# Shaping a nanobody against a thioredoxin-like fold

The starting design is a nanobody (VHH) modelled against a thioredoxin-like fold domain-containing protein from Bacillota, possibly a single domain of it. All structures here are computer models, and every binding outcome is a prediction drawn from them, with nothing measured.

Target sequence: MKKVLMMIQESCPYCRQALRMMDELKEERPEYKAVEVKIVDENREKALADSLDYWYVPTYFVDGVKVHEGVPTMEKVRKVYEKALN

Starting nanobody: QVQLQESGGGLVQPGGSLRLSCAASGSIYRSDVMGWYRQAPGKQREPVAISLSRDTTEYAEPVKGRFTISRDNAQNKVYLQMNSLKPEDTAVYYCWLWGYAGGSESWGQGTQVTVSS

Backbone model:
Amino acid sequence: MKKVLMMIQESCPYCRQALRMMDELKEERPEYKAVEVKIVDENREKALADSLDYWYVPTYFVDGVKVHEGVPTMEKVRKVYEKALN
Amino acid sequence: QVQLQESGGGLVQPGGSLRLSCAASGSIYRSDVMGWYRQAPGKQREPVAISLSRDTTEYAEPVKGRFTISRDNAQNKVYLQMNSLKPEDTAVYYCWLWGYAGGSESWGQGTQVTVSS
């Protein structure tokens, strides 16, 4: 199972949306609950954020590979979970 | 830097209506988030209505069905139509922008809304 890193900002409305979508996806497919997503606020971990190649929040990395960046949808967030399982 | 300027506040009787306007200066993009917060005396600033991209909006529970947010991307404006106003709606209303590209917040100076019984 692959490691997932989610970069956010505390004030980001799209990040809040993405978190709600993650909760909904886990209710739809319990297998997604096994995927551990490390949620990091870019303003609290500036050194880590500066080391990563992204511009917009929310952004998901799966084993260090960017899978989604920007405005979320259910299908884009589902893709993150599918990548982490496979 | 984005600058926000509110207008349209004032004194109104319960049951009345007001329309707040906010003009944004600077570079505003469709994925930028605009909205309205309010702060009543002695309370924390709280979200009221937020316009995300396109047709997605979020409203605080106490204002659902009474307030309507709308956004004019061509004019860089956001509006708050406030109907059926209650004394509990009395607050300073702040225009708010979250910049998608920079991930930063911008705030207006605020406009007073007073609903007197």

Residues are numbered sequentially along each chain, without an antibody numbering scheme.

The nanobody's three binding loops gather around the target's Pro13 and Tyr14, near the start of a helix. Val33 of CDR1, Leu52 of CDR2 and Trp98 of CDR3 lie against both. Farther along that helix, the target's Arg16 and Arg20 pair with the binder's Glu58, while the rest of CDR3 reaches neighbouring loops and a strand. Each variant is made from, and compared with, the best design so far, called the template.

## CDR2 and CDR3 along the helix and loops

What follows from changing the binder's serine 53 to threonine?

The variant is expected to be a stronger binder and becomes the template. Ser53 of CDR2 has a backbone hydrogen bond with the target's Tyr14, whereas Thr53 only grazes that residue. The contacts do not explain the gain, though threonine's branched side chain might steady the loop.

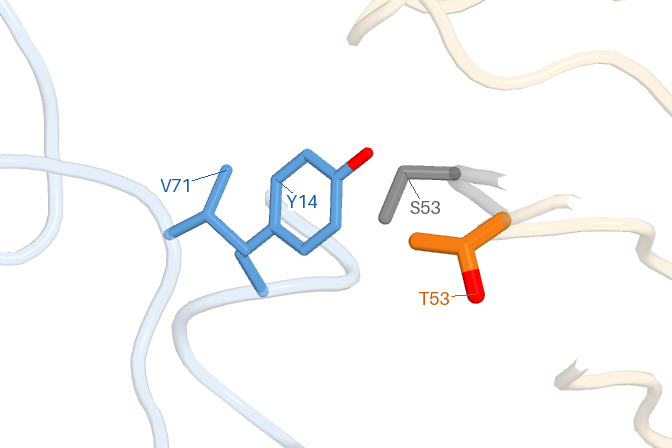
Serine 53 to threonine beside the target's Tyr14 and Val71, with the old side chain gray, the new one orange and target residues blue. Throughout, dashed lines are the polar contacts of just the one model drawn; the text follows the consensus of the predictions, so the two can differ.

How does glycine 103 to lysine, in CDR3, compare?

Predicted binding is about the same, so the template keeps glycine. Lys103 retains the backbone hydrogen bond with the target's Gln9, forms a salt bridge with Glu42, bonds to the Trp55 backbone and lies against Trp55 and Val57. The binder's Ala101 also gains a backbone hydrogen bond with Trp55. Here, these additions bring no clear advantage.

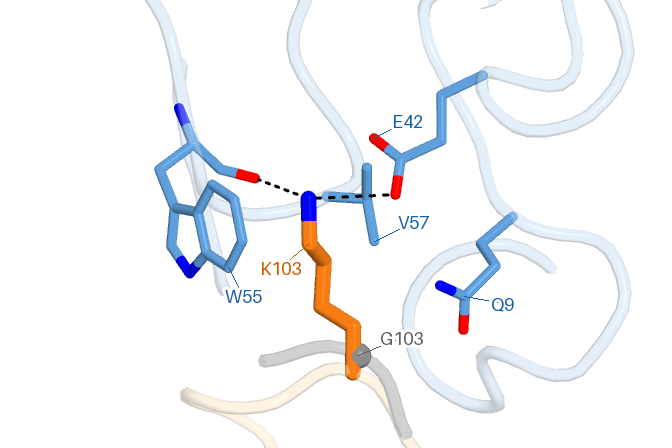
Glycine 103 to lysine, with the target's Gln9, Glu42, Trp55 and Val57.

What happens when CDR2's glutamate 58 is changed to serine?

A much weaker binder is expected, and Glu58 stays. In the template it forms a salt bridge with the target's Arg20, which short, neutral serine cannot reproduce. The variant has no reliable modelled placement, so its contacts are unknown, but losing the charge pair is a plausible cause.

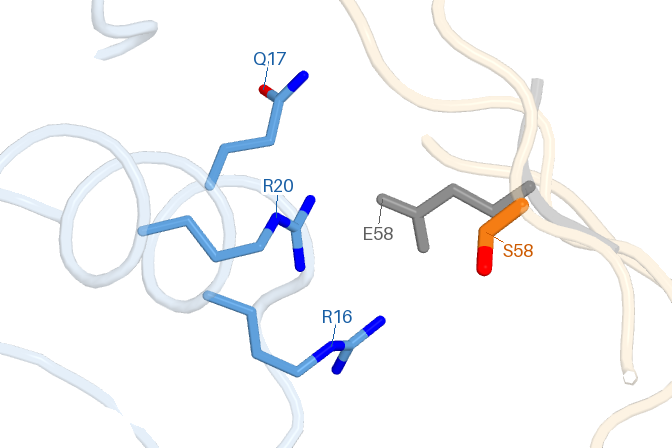
Glutamate 58 to serine, overlaid on the template's pose, with the target's Arg16, Gln17 and Arg20.

And tyrosine 100 to serine, in CDR3?

This variant is expected to be a far weaker binder and is set aside. Tyr100 rests against the target's Tyr14, Tyr56, Gly70 and Val71 and hydrogen-bonds to the Val71 backbone. With serine, how the nanobody sits becomes uncertain. Serine keeps a hydroxyl, but probably lacks the bulk and reach to serve this site.

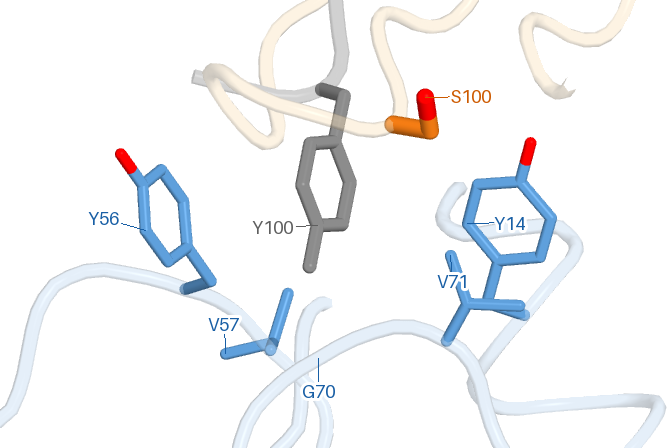
Tyrosine 100 to serine, with the target's Tyr14, Tyr56, Val57, Gly70 and Val71.

What is the effect of threonine 56 to isoleucine, in CDR2?

The variant is expected to bind about as well, and threonine is retained. Both side chains merely brush the target's Gln17, so trading a hydroxyl for more hydrocarbon probably has little to act on.

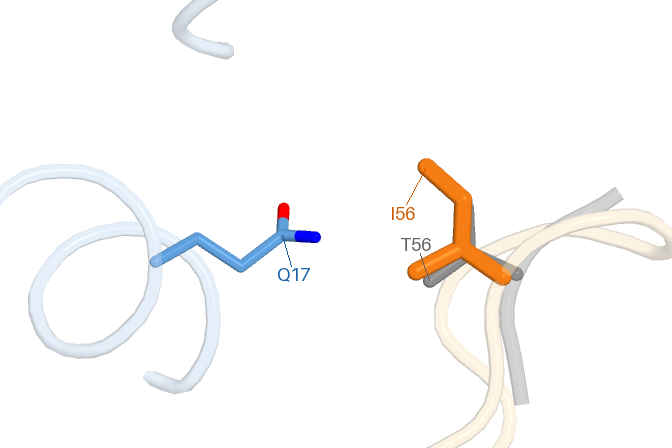
Threonine 56 to isoleucine near the target's Gln17.

## CDR1 beside Pro13 and Tyr14

How does the nanobody fare with an edit of serine 31 to asparagine?

It is expected to be a stronger binder, and the template adopts the edit. Asn31 preserves serine's backbone hydrogen bond with the target's Tyr14 and also settles against Val71. The longer side chain seems to add a contact without disturbing the existing one.

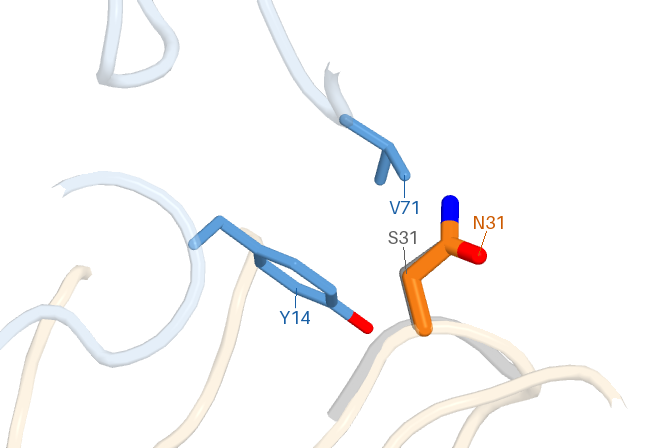
Serine 31 to asparagine, with the target's Tyr14 and Val71.

What about nearby valine 33 to tyrosine?

The expectation is a much weaker binder, so valine remains. Val33 fits against the target's Pro13 and Tyr14, while the tyrosine variant cannot be positioned with confidence. A large ring may crowd this central spot, although no dependable structure confirms a clash.

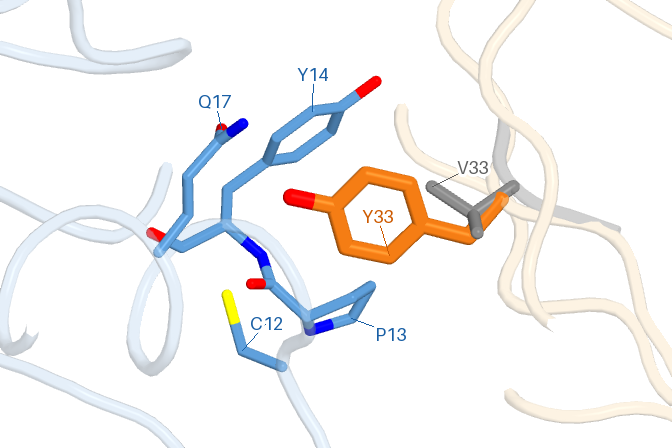
Valine 33 to tyrosine, overlaid on the template's pose, with the target's Cys12, Pro13, Tyr14 and Gln17.

## CDR3 and the CDR2 side chains near Pro13

What does glycine 103 to lysine do now that the template carries Asn31?

This time the variant is expected to be a stronger binder, and Lys103 joins the template. Gly103 here only skims the target's Gln9 and Ser11. Lysine restores the backbone hydrogen bond with Gln9 and again engages Glu42, Trp55 and Val57, while the binder's Ala101 bonds with Trp55.

Lysine's charged tip suits the acidic Glu42, and its hydrocarbon stem suits the nonpolar side chains. The changed outcome may arise because glycine contributes less in this template, a reminder that an edit's value depends on its background.

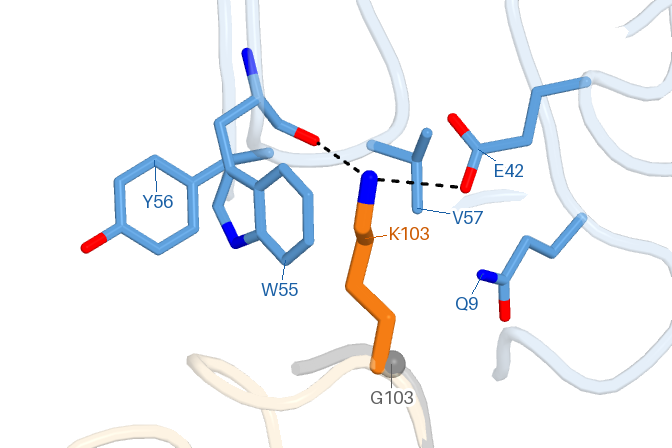
Glycine 103 to lysine, with the target's Gln9, Glu42, Trp55, Tyr56 and Val57.

Where does leucine 52 to isoleucine, in CDR2, leave the design?

Expected binding is essentially unchanged, and leucine stays. Both isomers cover the target's Pro13 and Tyr14, suggesting that either hydrophobic shape fits. The binder's Glu58 gains a salt bridge with Arg16 and its Lys103 nestles against Glu42, without evident benefit.

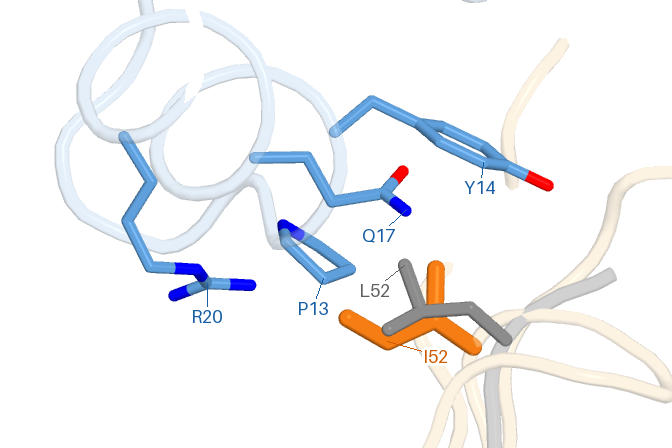
Leucine 52 to isoleucine, with the target's Pro13, Tyr14, Gln17 and Arg20.

What results from changing tyrosine 100 to leucine?

The variant is expected to be a much weaker binder and is dropped. Leu100 still meets the target's Tyr14 and Tyr56, but loses Gly70, Val71 and the hydrogen bond to the Val71 backbone. Together with the serine variant, this suggests that neither a small hydroxyl group nor hydrophobic bulk alone replaces tyrosine.

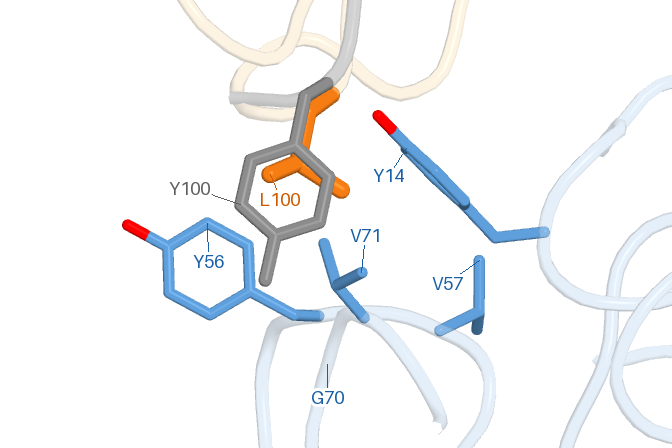
Tyrosine 100 to leucine, with the target's Tyr14, Tyr56, Val57, Gly70 and Val71.

How does isoleucine 50 to asparagine, in CDR2, turn out?

A comparable binder is expected, so Ile50 is kept. Isoleucine lightly touches the target's Arg16, and asparagine lightly touches Arg16 and Pro13. Elsewhere, the binder's Thr53 gains a backbone hydrogen bond with Tyr14, its Glu58 pairs with Arg16, and its Trp98 gives up Ser11 while bonding to Gln9. These shifts may roughly cancel.

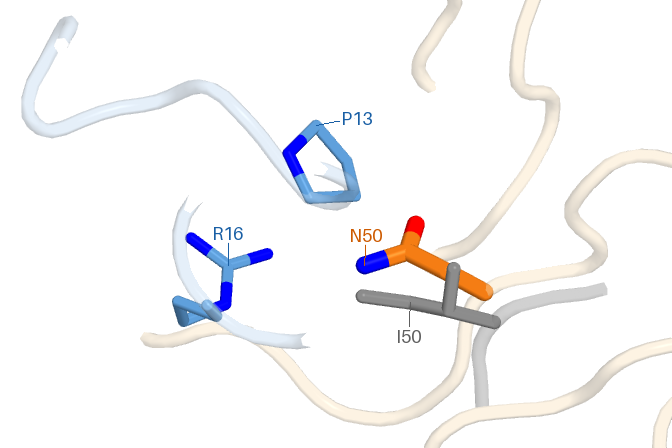
Isoleucine 50 to asparagine, with the target's Pro13 and Arg16.

What comes of alanine 101 to threonine, in CDR3?

Predicted strength stays level, and the template keeps alanine. Either residue makes a backbone hydrogen bond with the target's Trp55, and threonine's extra atoms find no new partner, which probably explains the tie.

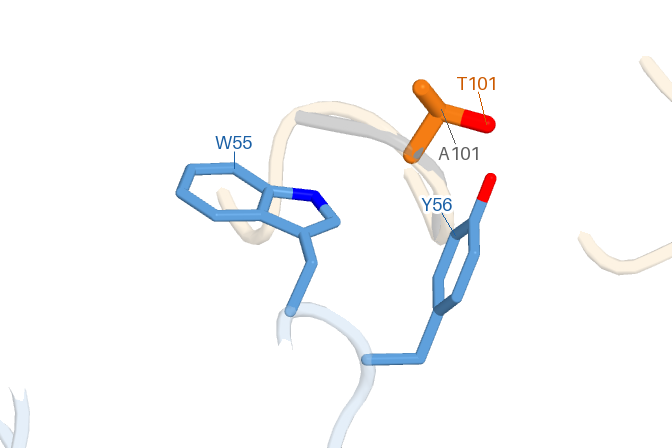
Alanine 101 to threonine, with the target's Trp55 and Tyr56.

And glutamate 105 to serine, farther along that loop?

This too is expected to be a similar binder and is not carried forward. Glu105 leans on the target's Ser11, which serine scarcely reaches. This glutamate has no salt bridge with the target to lose, and its contact appears dispensable.

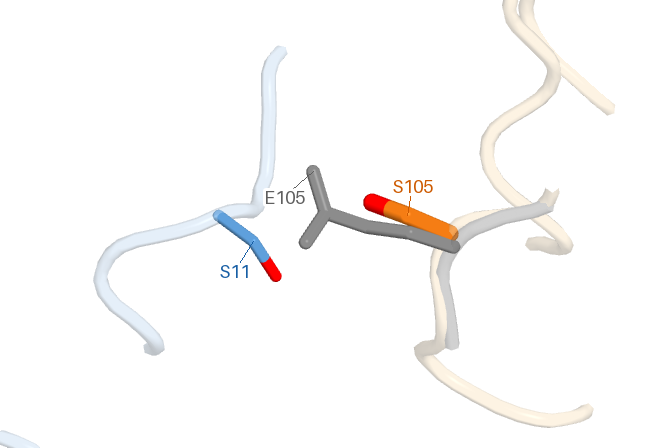
Glutamate 105 to serine beside the target's Ser11.

## CDR2 facing Arg16 and Arg20

What is the outcome of isoleucine 50 to arginine?

The variant is expected to be a weaker binder, leaving Ile50 in place. Where isoleucine makes only glancing contact with the target's Arg16, arginine brings a second positive charge close to it. Since neutral asparagine is tolerated, repulsion is a likely explanation.

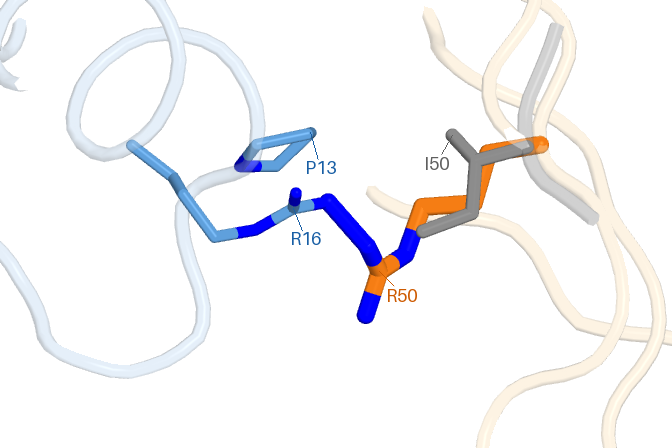
Isoleucine 50 to arginine, with the target's Pro13 and Arg16.

How does glutamate 58 to aspartate compare?

Binding is expected to be much the same, and glutamate remains. The shorter Asp58 loses the packing against the target's Arg20 but keeps the salt bridge, while the binder's Leu52 gains contact with Gln17. Set beside the serine variant, this suggests that negative charge matters more here than length.

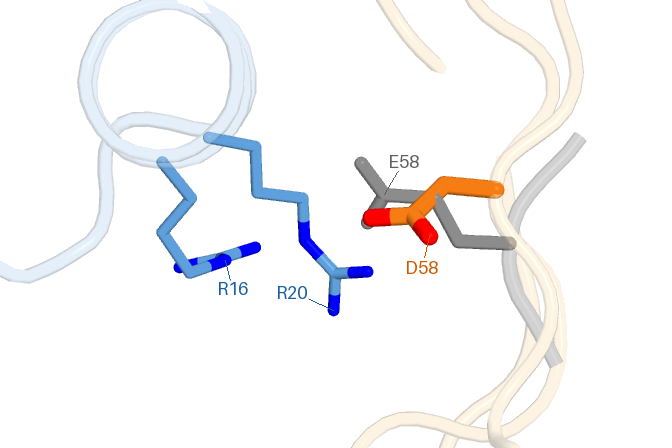
Glutamate 58 to aspartate, with the target's Arg16 and Arg20.

## CDR1 beside Val71

What follows from asparagine 31 to proline?

A far weaker binder is expected, so Asn31 stays. Pro31 retains the backbone hydrogen bond with the target's Tyr14 but loses contact with Val71. Serine also lacks that contact, so its loss may be only part of the reason. Proline's rigid ring could also strain CDR1.

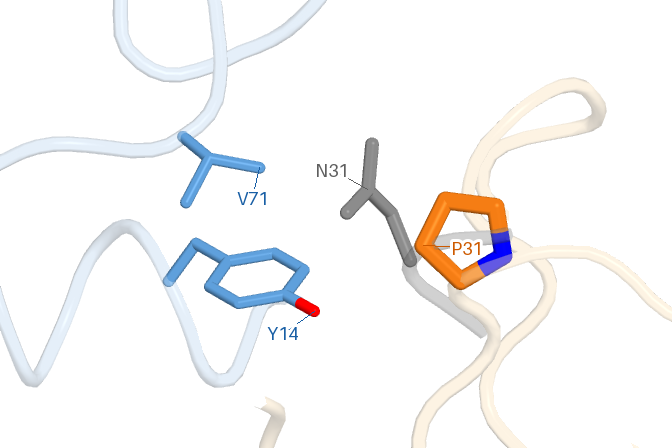
Asparagine 31 to proline, with the target's Tyr14 and Val71.

## The interface as a whole

The best design carries three edits: serine 31 to asparagine, serine 53 to threonine and glycine 103 to lysine. It is expected to be a much stronger binder than the starting nanobody, and its interface is modelled with confidence.

Final nanobody: QVQLQESGGGLVQPGGSLRLSCAASGSIYRNDVMGWYRQAPGKQREPVAISLTRDTTEYAEPVKGRFTISRDNAQNKVYLQMNSLKPEDTAVYYCWLWGYAGKSESWGQGTQVTVSS

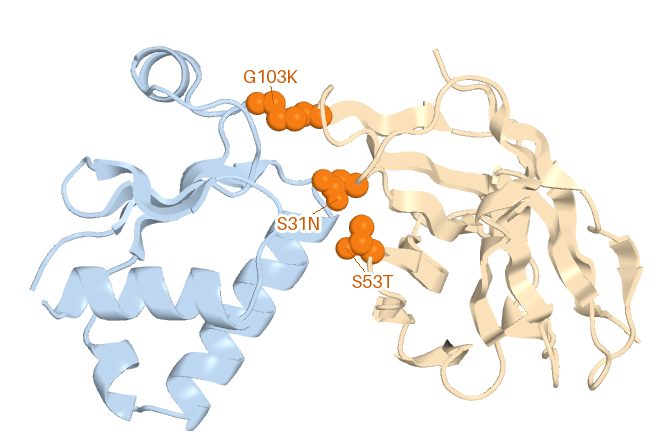
The final complex, with the target pale blue, the binder pale orange and side chains that differ from the start as orange spheres.

The predictions favor a close hydrophobic fit around the target's Pro13 and Tyr14, with compact valine at binder position 33 and leucine or isoleucine at 52. The binder's Trp96 and Trp98 also pack here, though neither is varied. Threonine is preferred to serine at 53, where it rests against Tyr14 in the final model.

Around that centre, the models favor tyrosine at 100 and asparagine at 31, both reaching the target's Val71. They also favor an acidic side chain at 58 for Arg20 and, with Asn31 present, lysine at 103 for Glu42, Trp55 and Val57. Binder positions 56, 101 and 105 tolerate the edits tried.

The predictions argue against a large ring at 33, proline at 31, positive charge at 50 beside the target's Arg16, removing the charge at 58, and trading Tyr100 for a smaller side chain.